The target is a DUF1840 domain-containing protein from Betaproteobacteria.

Target sequence: MAALVHFESRIGNLIMFRHHATQLLKIMGLSGEVPSAILPDEISVALSRAREHPSLKDSLKDENKPTNNDNNIDLNTRAKPLFDLLERAKSRNCEVMWR

Starting antibody Fv, numbered sequentially along each chain: VH: EVQLQESGPGLVKPGGSLSLSCAASGFTFSDYAMSWVRQTPERGLEWVAYISDDGDEKYAPSTVKGRFTVSRDNAKNTLYLQMNSLTSEDTAVYYCAAIGSEAGFAFDYWGQGTLVTVSS VL: DIQMTQSPASLSASVGDRVTITCRASENIYELLAWYQQKPGKSPKLLVYNADRLEEGVPSRFSGSGSGTDFSLTISSLQPEDFATYYCQHTLSLPSTFGSGTKLEIK

Folding the sequences together gives this model.
């Protein structure tokens, strides 16, 4: 599905496809419901859960395996801007919301 | 074979309106998000509209927001662009384009383009 | 908006040459960059997405690389059919923007 999720914060915005957004939110231990939000003091735990999750493997280990792991490579690529937005929101004590 | 065919060229005076259409065939149109992209020699390529596969989510950049409205009819396999309050800066070749899920916001299929001229 | 700067604006090369075209983003776009080829009178054609992933059907002489703000497209052995203009596009978010293009002329 090509529906969009708009992540919004005072320090930045990010739009991504819903399937990437909901996968990343669930990997962070959140419900994946839209609309929702995360408070700055919740961000550290969410990012720790996501970075420890098996779905976010370092794609550079297997640069010549384009098959069964293509969804993980796409997810890892999309995770970087979202995690960066969340890190910046945490450091600036701002919430991030999405719709 | 995938085909996207824009409506024929259009000429309109400043302040006027024009509707474009794009007929799709050779793929399941209702599975694809669609966009309009325009091109001039001076400004190159510019994304001007996005619409989700079911038509419920739309997006336009600030340069055309409020003046351009994208829509689709999945039963007719047709994408539309309504352009209002046109100025000479809207003169361009307009392409319809399909967005593949794996390429992110990149465009897998493109139409051949149609020229829109806004001139007095 | 993220500005995409391509260089060179035009380039002449001979069949068989190795050609590299560059693209710079005004801010970090990670690996979220696509490359297009456009021949005169035709619409753009997607070559590369996510910086280094070749679209199906694209000849293996094309390759993309880069991350962050600096990206390149390389043609390892230039063929006559590679005469075209090449555009980069960031695919980080909406609105998406394109580079101004690099026109490749074959000697």

All structures and binding changes here are computed predictions, not laboratory measurements.

Changing VL Ser93 to Thr in CDR-L3 is predicted to be harmless. Serine hydrogen-bonds to the backbone of Ile15 on a target strand, and threonine, which also has a hydroxyl, keeps that bond. The starting design remains the running best.

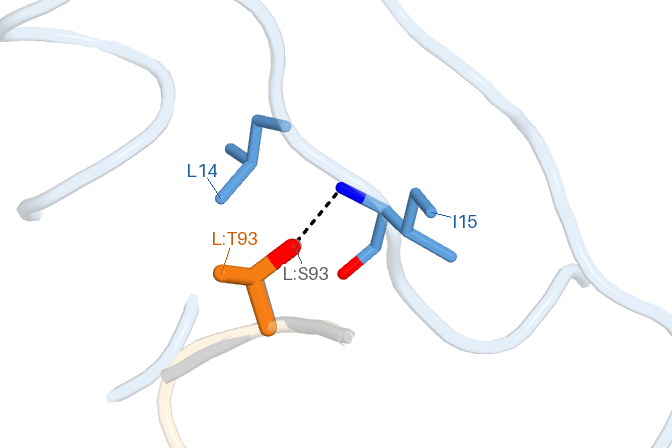
VL Ser93 to Thr beside target Leu14 and Ile15, with the old side chain gray, the new one orange and the target blue. Only one of the repeated predictions is pictured each time, with dashes for its possible hydrogen bonds; some don't hold up in repeat predictions, and the text doesn't count them.

With VL Thr91 to Asn and VL Leu92 to Asp, computed binding goes down sharply. Both original residues hydrogen-bond to target Arg78 through their backbones, and Leu92 also rests against target Leu14 and Pro81. The mutant cannot be placed reliably. A carboxylate probably suits that nonpolar patch poorly, but either change could be responsible.

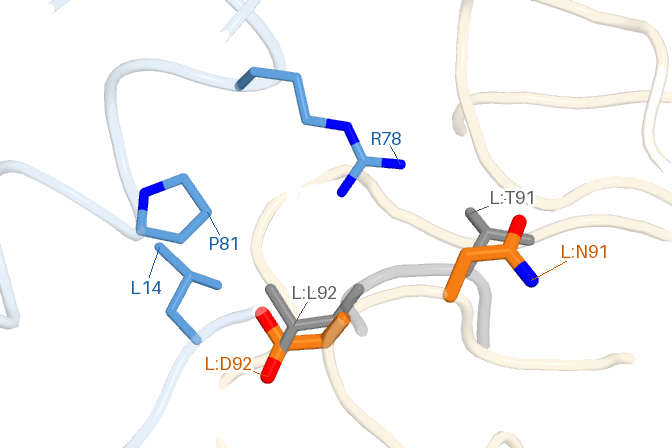
VL Thr91 to Asn and Leu92 to Asp, with target Leu14, Arg78 and Pro81.

Pairing VH Asp53 to Gly with VL Ser93 to Pro is predicted to be very damaging. Asp53, in CDR-H2, only grazes target Met1 and Ala2, while Ser93 bonds to the target's Ile15 backbone. No dependable binding mode emerges. Glycine may loosen one loop and proline distort the other, though their effects cannot be separated.

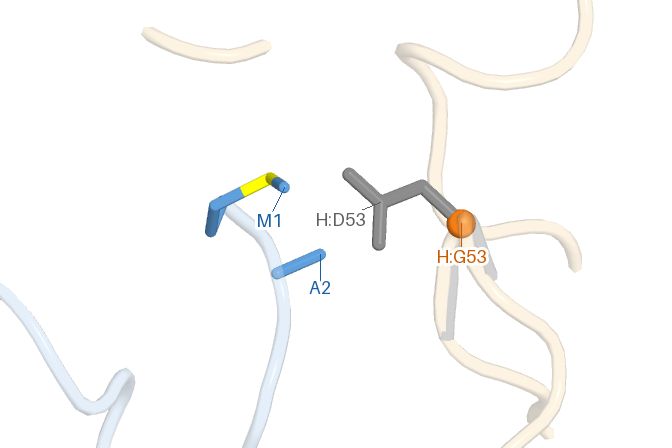
VH Asp53 to Gly, laid onto the earlier pose near target Met1 and Ala2.

VH Glu57 to Gln, in CDR-H2, is predicted to be tolerated. Glutamate lies against target Leu4 and hydrogen-bonds to His6, whereas glutamine bonds to the Leu4 backbone. Contacts from VH Tyr59 to target Ile15 and VL Leu92 to target Leu14 disappear. The negative charge seems dispensable, but the change is not kept.

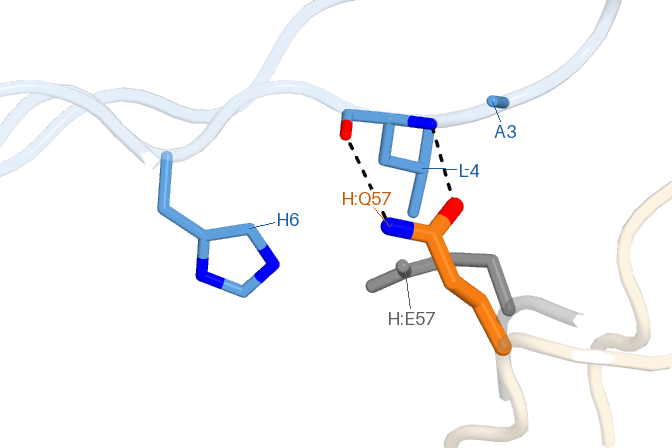
VH Glu57 to Gln, with target Ala3, Leu4 and His6.

When VH Ser101 becomes Thr in CDR-H3, the modelled interface improves. Serine has no lasting contact, but threonine meets target Phe17, plausibly helped by its extra methyl group. VH Ile99 also reaches that ring, and VH Tyr59 moves from target Ile15 to Leu4 and His6. VL Leu92 loses target Leu14, and VL Ser93 loses its hydrogen bond. This mutant becomes the running best.

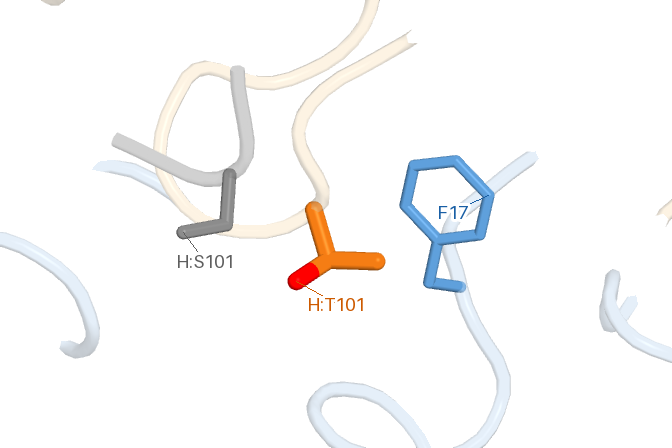
VH Ser101 to Thr beside target Phe17.

VH Tyr50 to Glu makes the modelled interaction much weaker. The CDR-H2 tyrosine covers target Leu4, and with glutamate the complex has no well-defined arrangement. Replacing an aromatic ring with a charge probably leaves this hydrophobic spot without a suitable partner.

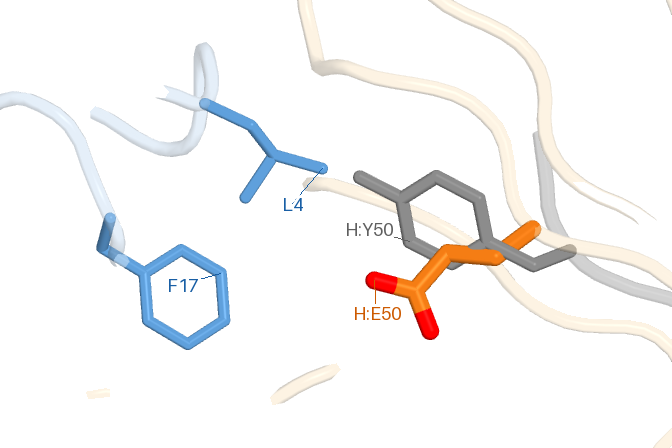
VH Tyr50 to Glu, with target Leu4 and Phe17.

On the running best, now carrying VH Thr101, VL Ser93 to Thr is predicted to be harmful. Serine has no stable contact here, and threonine restores the bond to the target's Ile15 backbone. VH Phe105 gains target Met16 and VL Leu92 bonds to target Arg78, but VH Tyr59 lets go of target Leu4 and His6. A gain in one loop may thus carry a cost in another.

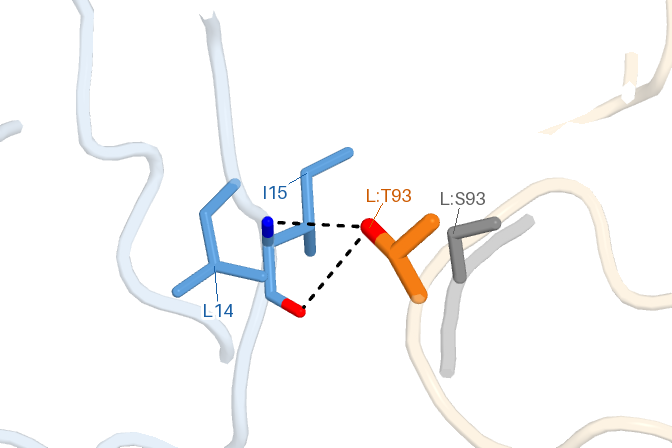
VL Ser93 to Thr, with target Leu14 and Ile15.

Computed binding goes down with VH Thr101 to Leu. The larger side chain keeps target Phe17 and adds Met1 and Ala2. VL Leu92 gains a backbone bond to target Arg78, while VL Leu94 loses target Ile15. Since threonine outperforms both serine and leucine, a modest amount of bulk appears to fit best.

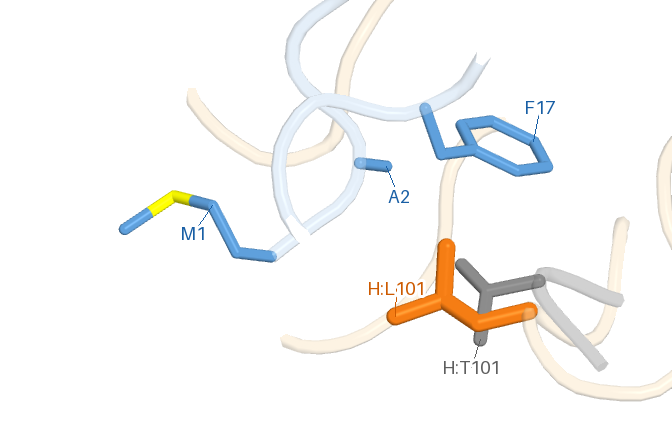
VH Thr101 to Leu, with target Met1, Ala2 and Phe17.

Together, VH Glu57 to Ser and VH Phe105 to Val are predicted to be advantageous. Ser57 gives up target Leu4 and His6 and merely brushes target Arg99. Val105, in CDR-H3, retains target Leu4 and Phe17 but not Ile15. VH Asp31 and Ala33 now form backbone-to-backbone hydrogen bonds with target Ala2, and VH Asp53 makes a salt bridge with target Arg18. VH Tyr59 loses target Leu4 and His6, and VL Glu31 no longer lies against target Lys80. The smaller side chains may let VH settle against the target's N-terminus, although neither can be credited alone. Both are carried into the new running best.

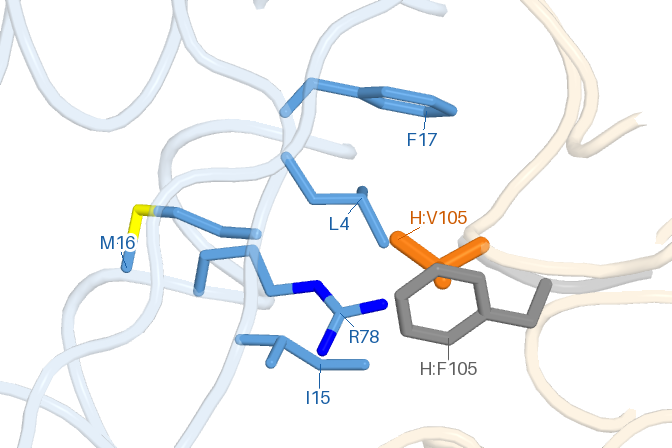
VH Phe105 to Val, with target Leu4, Ile15, Met16, Phe17 and Arg78.

With VL Ser93 to Thr in this setting, the modelled interface deteriorates. Either residue touches target Asn13, so the local contacts do not explain the result. Farther away, VH Ala33 loses its backbone bond to target Ala2, which may be the cost.

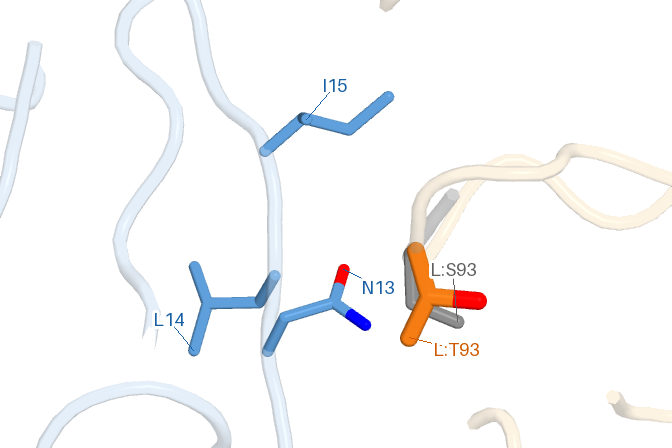
VL Ser93 to Thr, with target Asn13, Leu14 and Ile15.

Combining VH Val105 to Phe with VL Ser93 to Thr sends computed binding far down. Phenylalanine adds target Ile15, Met16 and Arg78 to valine's contacts, VH Gly104 bonds to Arg78, and Thr93 stays on target Asn13. However, both the VH Ala33 bond to target Ala2 and the VH Asp53 salt bridge break. The drop exceeds that with Thr93 alone, suggesting that the ring's bulk is a liability here despite its wider reach.

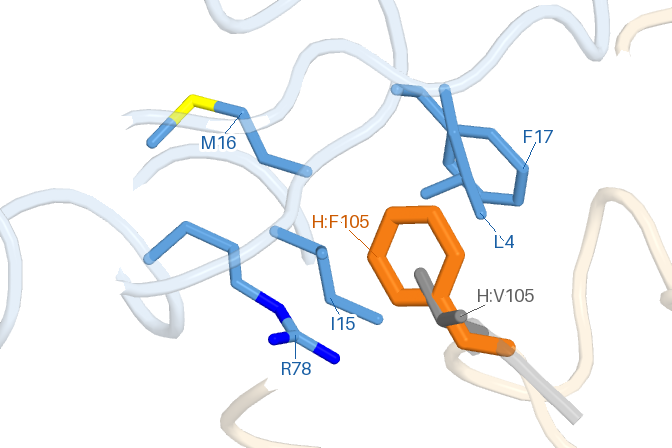
VH Val105 to Phe, with target Leu4, Ile15, Met16, Phe17 and Arg78.

The modelled interaction gets much weaker with VH Asp53 to Asn and VH Ile99 to Ser. The salt bridge to target Arg18 and the packing on Phe17 both vanish, and neither replacement holds a contact. The binder shifts and loses both backbone bonds to target Ala2. Lost charge, lost hydrophobic bulk or both could be the cause.

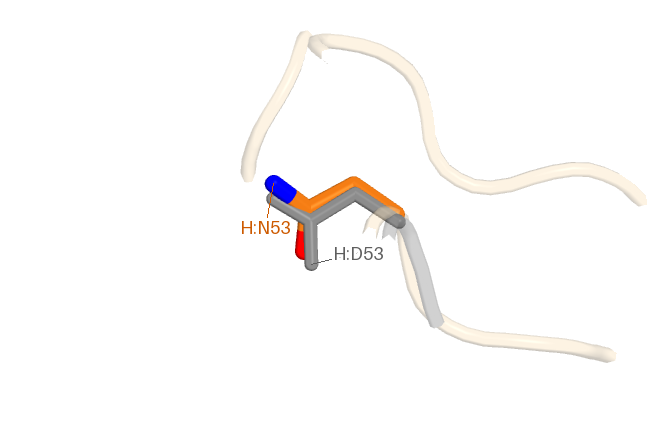
VH Asp53 to Asn, with the old binder laid onto the new pose and no target residue close enough to draw.

VH Asp31 to Glu in CDR-H1, along with VL Tyr49 to Thr in the framework, leaves computed binding about level. The backbone bond from VH position 31 moves from target Ala2 to Ala3, and VL position 49 has no persistent contact either way. New packing by VH Tyr32, Ala33 and Ser57 may offset the backbone bonds lost by VH Ala33 and VL Thr91. Neither change is kept.

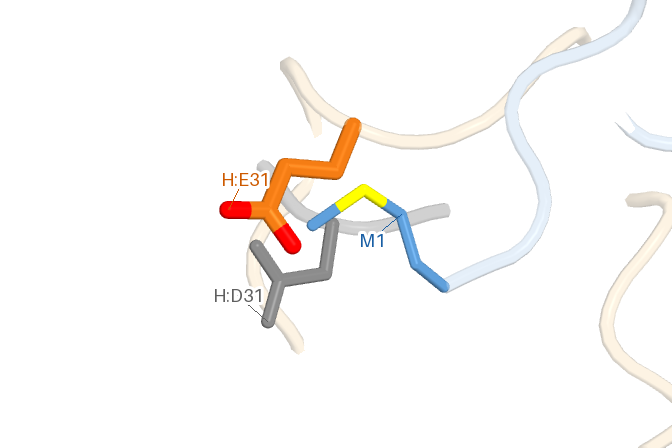
VH Asp31 to Glu near target Met1.

A mutant with VH Val105 to Glu and VL Tyr30 to Trp is predicted to be severely damaging. Glu105 leaves target Leu4 and Phe17 for His20 and Arg78, ending up near the like charge of target Asp74. In CDR-L1, Trp30 keeps tyrosine's packing on target Lys80, Pro81 and Asp84 but loses its hydrogen bond to Asp84. The binder moves, breaking its backbone bonds to target Ala2. Charge at a hydrophobic site is a plausible cause, though tryptophan may contribute.

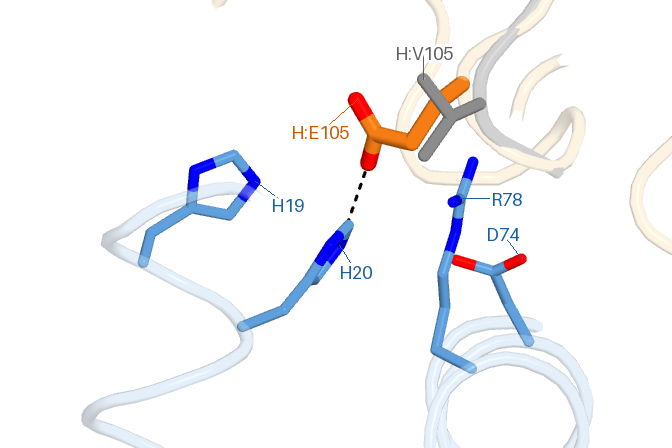
VH Val105 to Glu, with the old binder laid onto the new pose beside target His19, His20, Asp74 and Arg78.

The modelled interface deteriorates greatly when VL Tyr30 alone becomes Asn. Tyrosine spans Lys80, Pro81 and Asp84 on the target helix and hydrogen-bonds to Asp84, whereas the mutant's placement is uncertain. Asparagine is probably too short to supply both the broad surface and the bond.

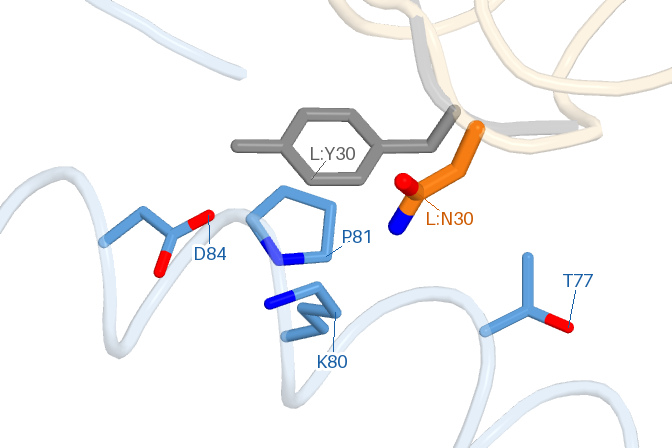
VL Tyr30 to Asn, laid onto the earlier pose with target Thr77, Lys80, Pro81 and Asp84.

VL Leu92 to Tyr is predicted to be tolerated. It preserves the packing on target Pro81 and the backbone-to-backbone bond with Ile15, and adds contact with Leu14. There seems to be room for a ring, but no net benefit, so leucine stays.

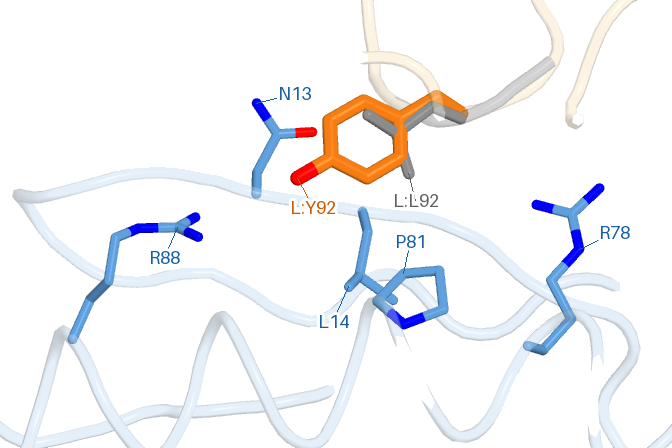
VL Leu92 to Tyr, with target Asn13, Leu14, Arg78, Pro81 and Arg88.

Computed binding holds steady with VL Leu92 to Phe. This ring makes the same contacts as tyrosine, suggesting that the hydroxyl matters little. VH Ser52 also reaches target Ala3 and VH Asp53 bonds to target Ala2, yet the running best is unchanged.

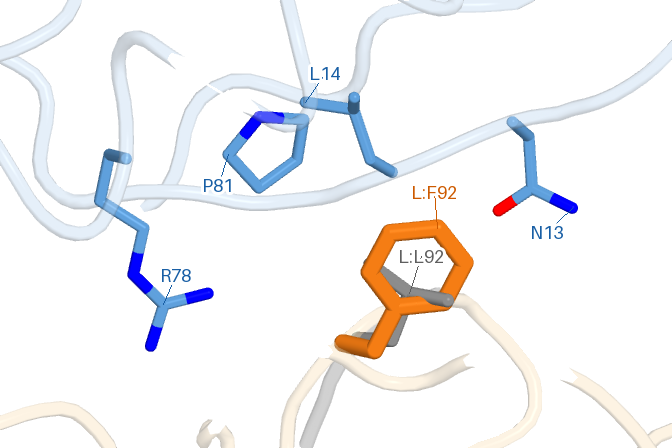
VL Leu92 to Phe, with target Asn13, Leu14, Arg78 and Pro81.

With VL Leu32 to Asn and VL Ser93 to Asn, the modelled interaction gets weaker. Leu32, in CDR-L1, sits against target Thr77 and Arg78, while Asn32 only skims Pro81. Asn93 adds a bond to the target's Asn13 backbone and, like VL Leu92, now touches Leu14. The VH Asp53 salt bridge and the VL Thr91 bond to target Arg78 are lost. Poorer packing on the helix may outweigh the gains, but neither change is tested alone.

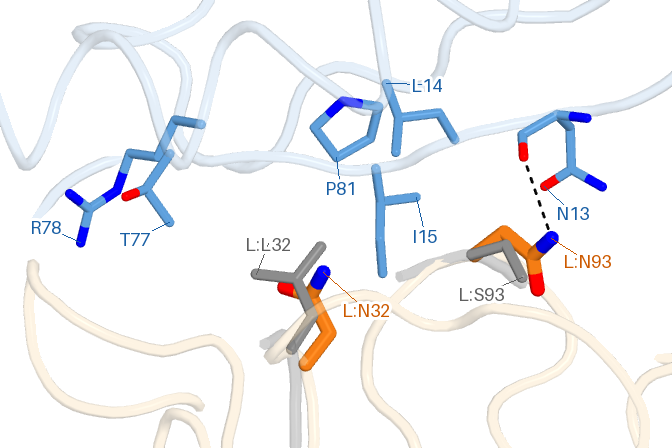
VL Leu32 to Asn and Ser93 to Asn, with target Asn13, Leu14, Ile15, Thr77, Arg78 and Pro81.

The overall best design carries VH Glu57 to Ser, Ser101 to Thr and Phe105 to Val, with VL unchanged. Its predicted binding is better than that of the start, and its interface is modelled with moderate confidence.

Final sequence: VH: EVQLQESGPGLVKPGGSLSLSCAASGFTFSDYAMSWVRQTPERGLEWVAYISDDGDSKYAPSTVKGRFTVSRDNAKNTLYLQMNSLTSEDTAVYYCAAIGTEAGVAFDYWGQGTLVTVSS VL: DIQMTQSPASLSASVGDRVTITCRASENIYELLAWYQQKPGKSPKLLVYNADRLEEGVPSRFSGSGSGTDFSLTISSLQPEDFATYYCQHTLSLPSTFGSGTKLEIK

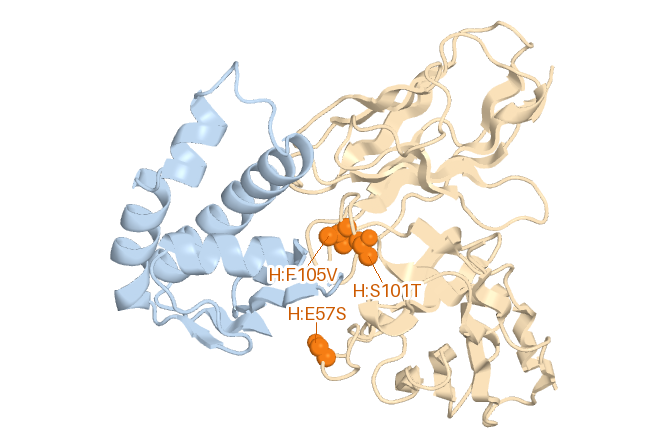
The final complex, with the target pale blue, the binder pale orange and side chains that differ from the start as orange spheres.

On the target's Leu4 and Phe17, the predictions favor uncharged packing from VH Tyr50, Ile99 and a compact Val105. They favor a medium-sized Thr at VH 101, which ends up against target Ala2, and a small Ser at VH 57 alongside Val105. The best model also holds target Ala2 through the backbones of VH Asp31 and Ala33, and pairs VH Asp53 with target Arg18.

Along the target helix, the predictions favor VL Tyr30 for its ring and its bond to Asp84, with VL Leu32 and the VL Thr91 backbone at Arg78. VL 92 accepts leucine or an aromatic ring against target Pro81, while VL Ser93 and Leu94 line the strand at Asn13 and Ile15. The models argue against acids at the hydrophobic sites, a short side chain at VL 30, Thr at VL 93 in the improved designs, and added bulk at VH 101 or 105, even when it touches more of the target.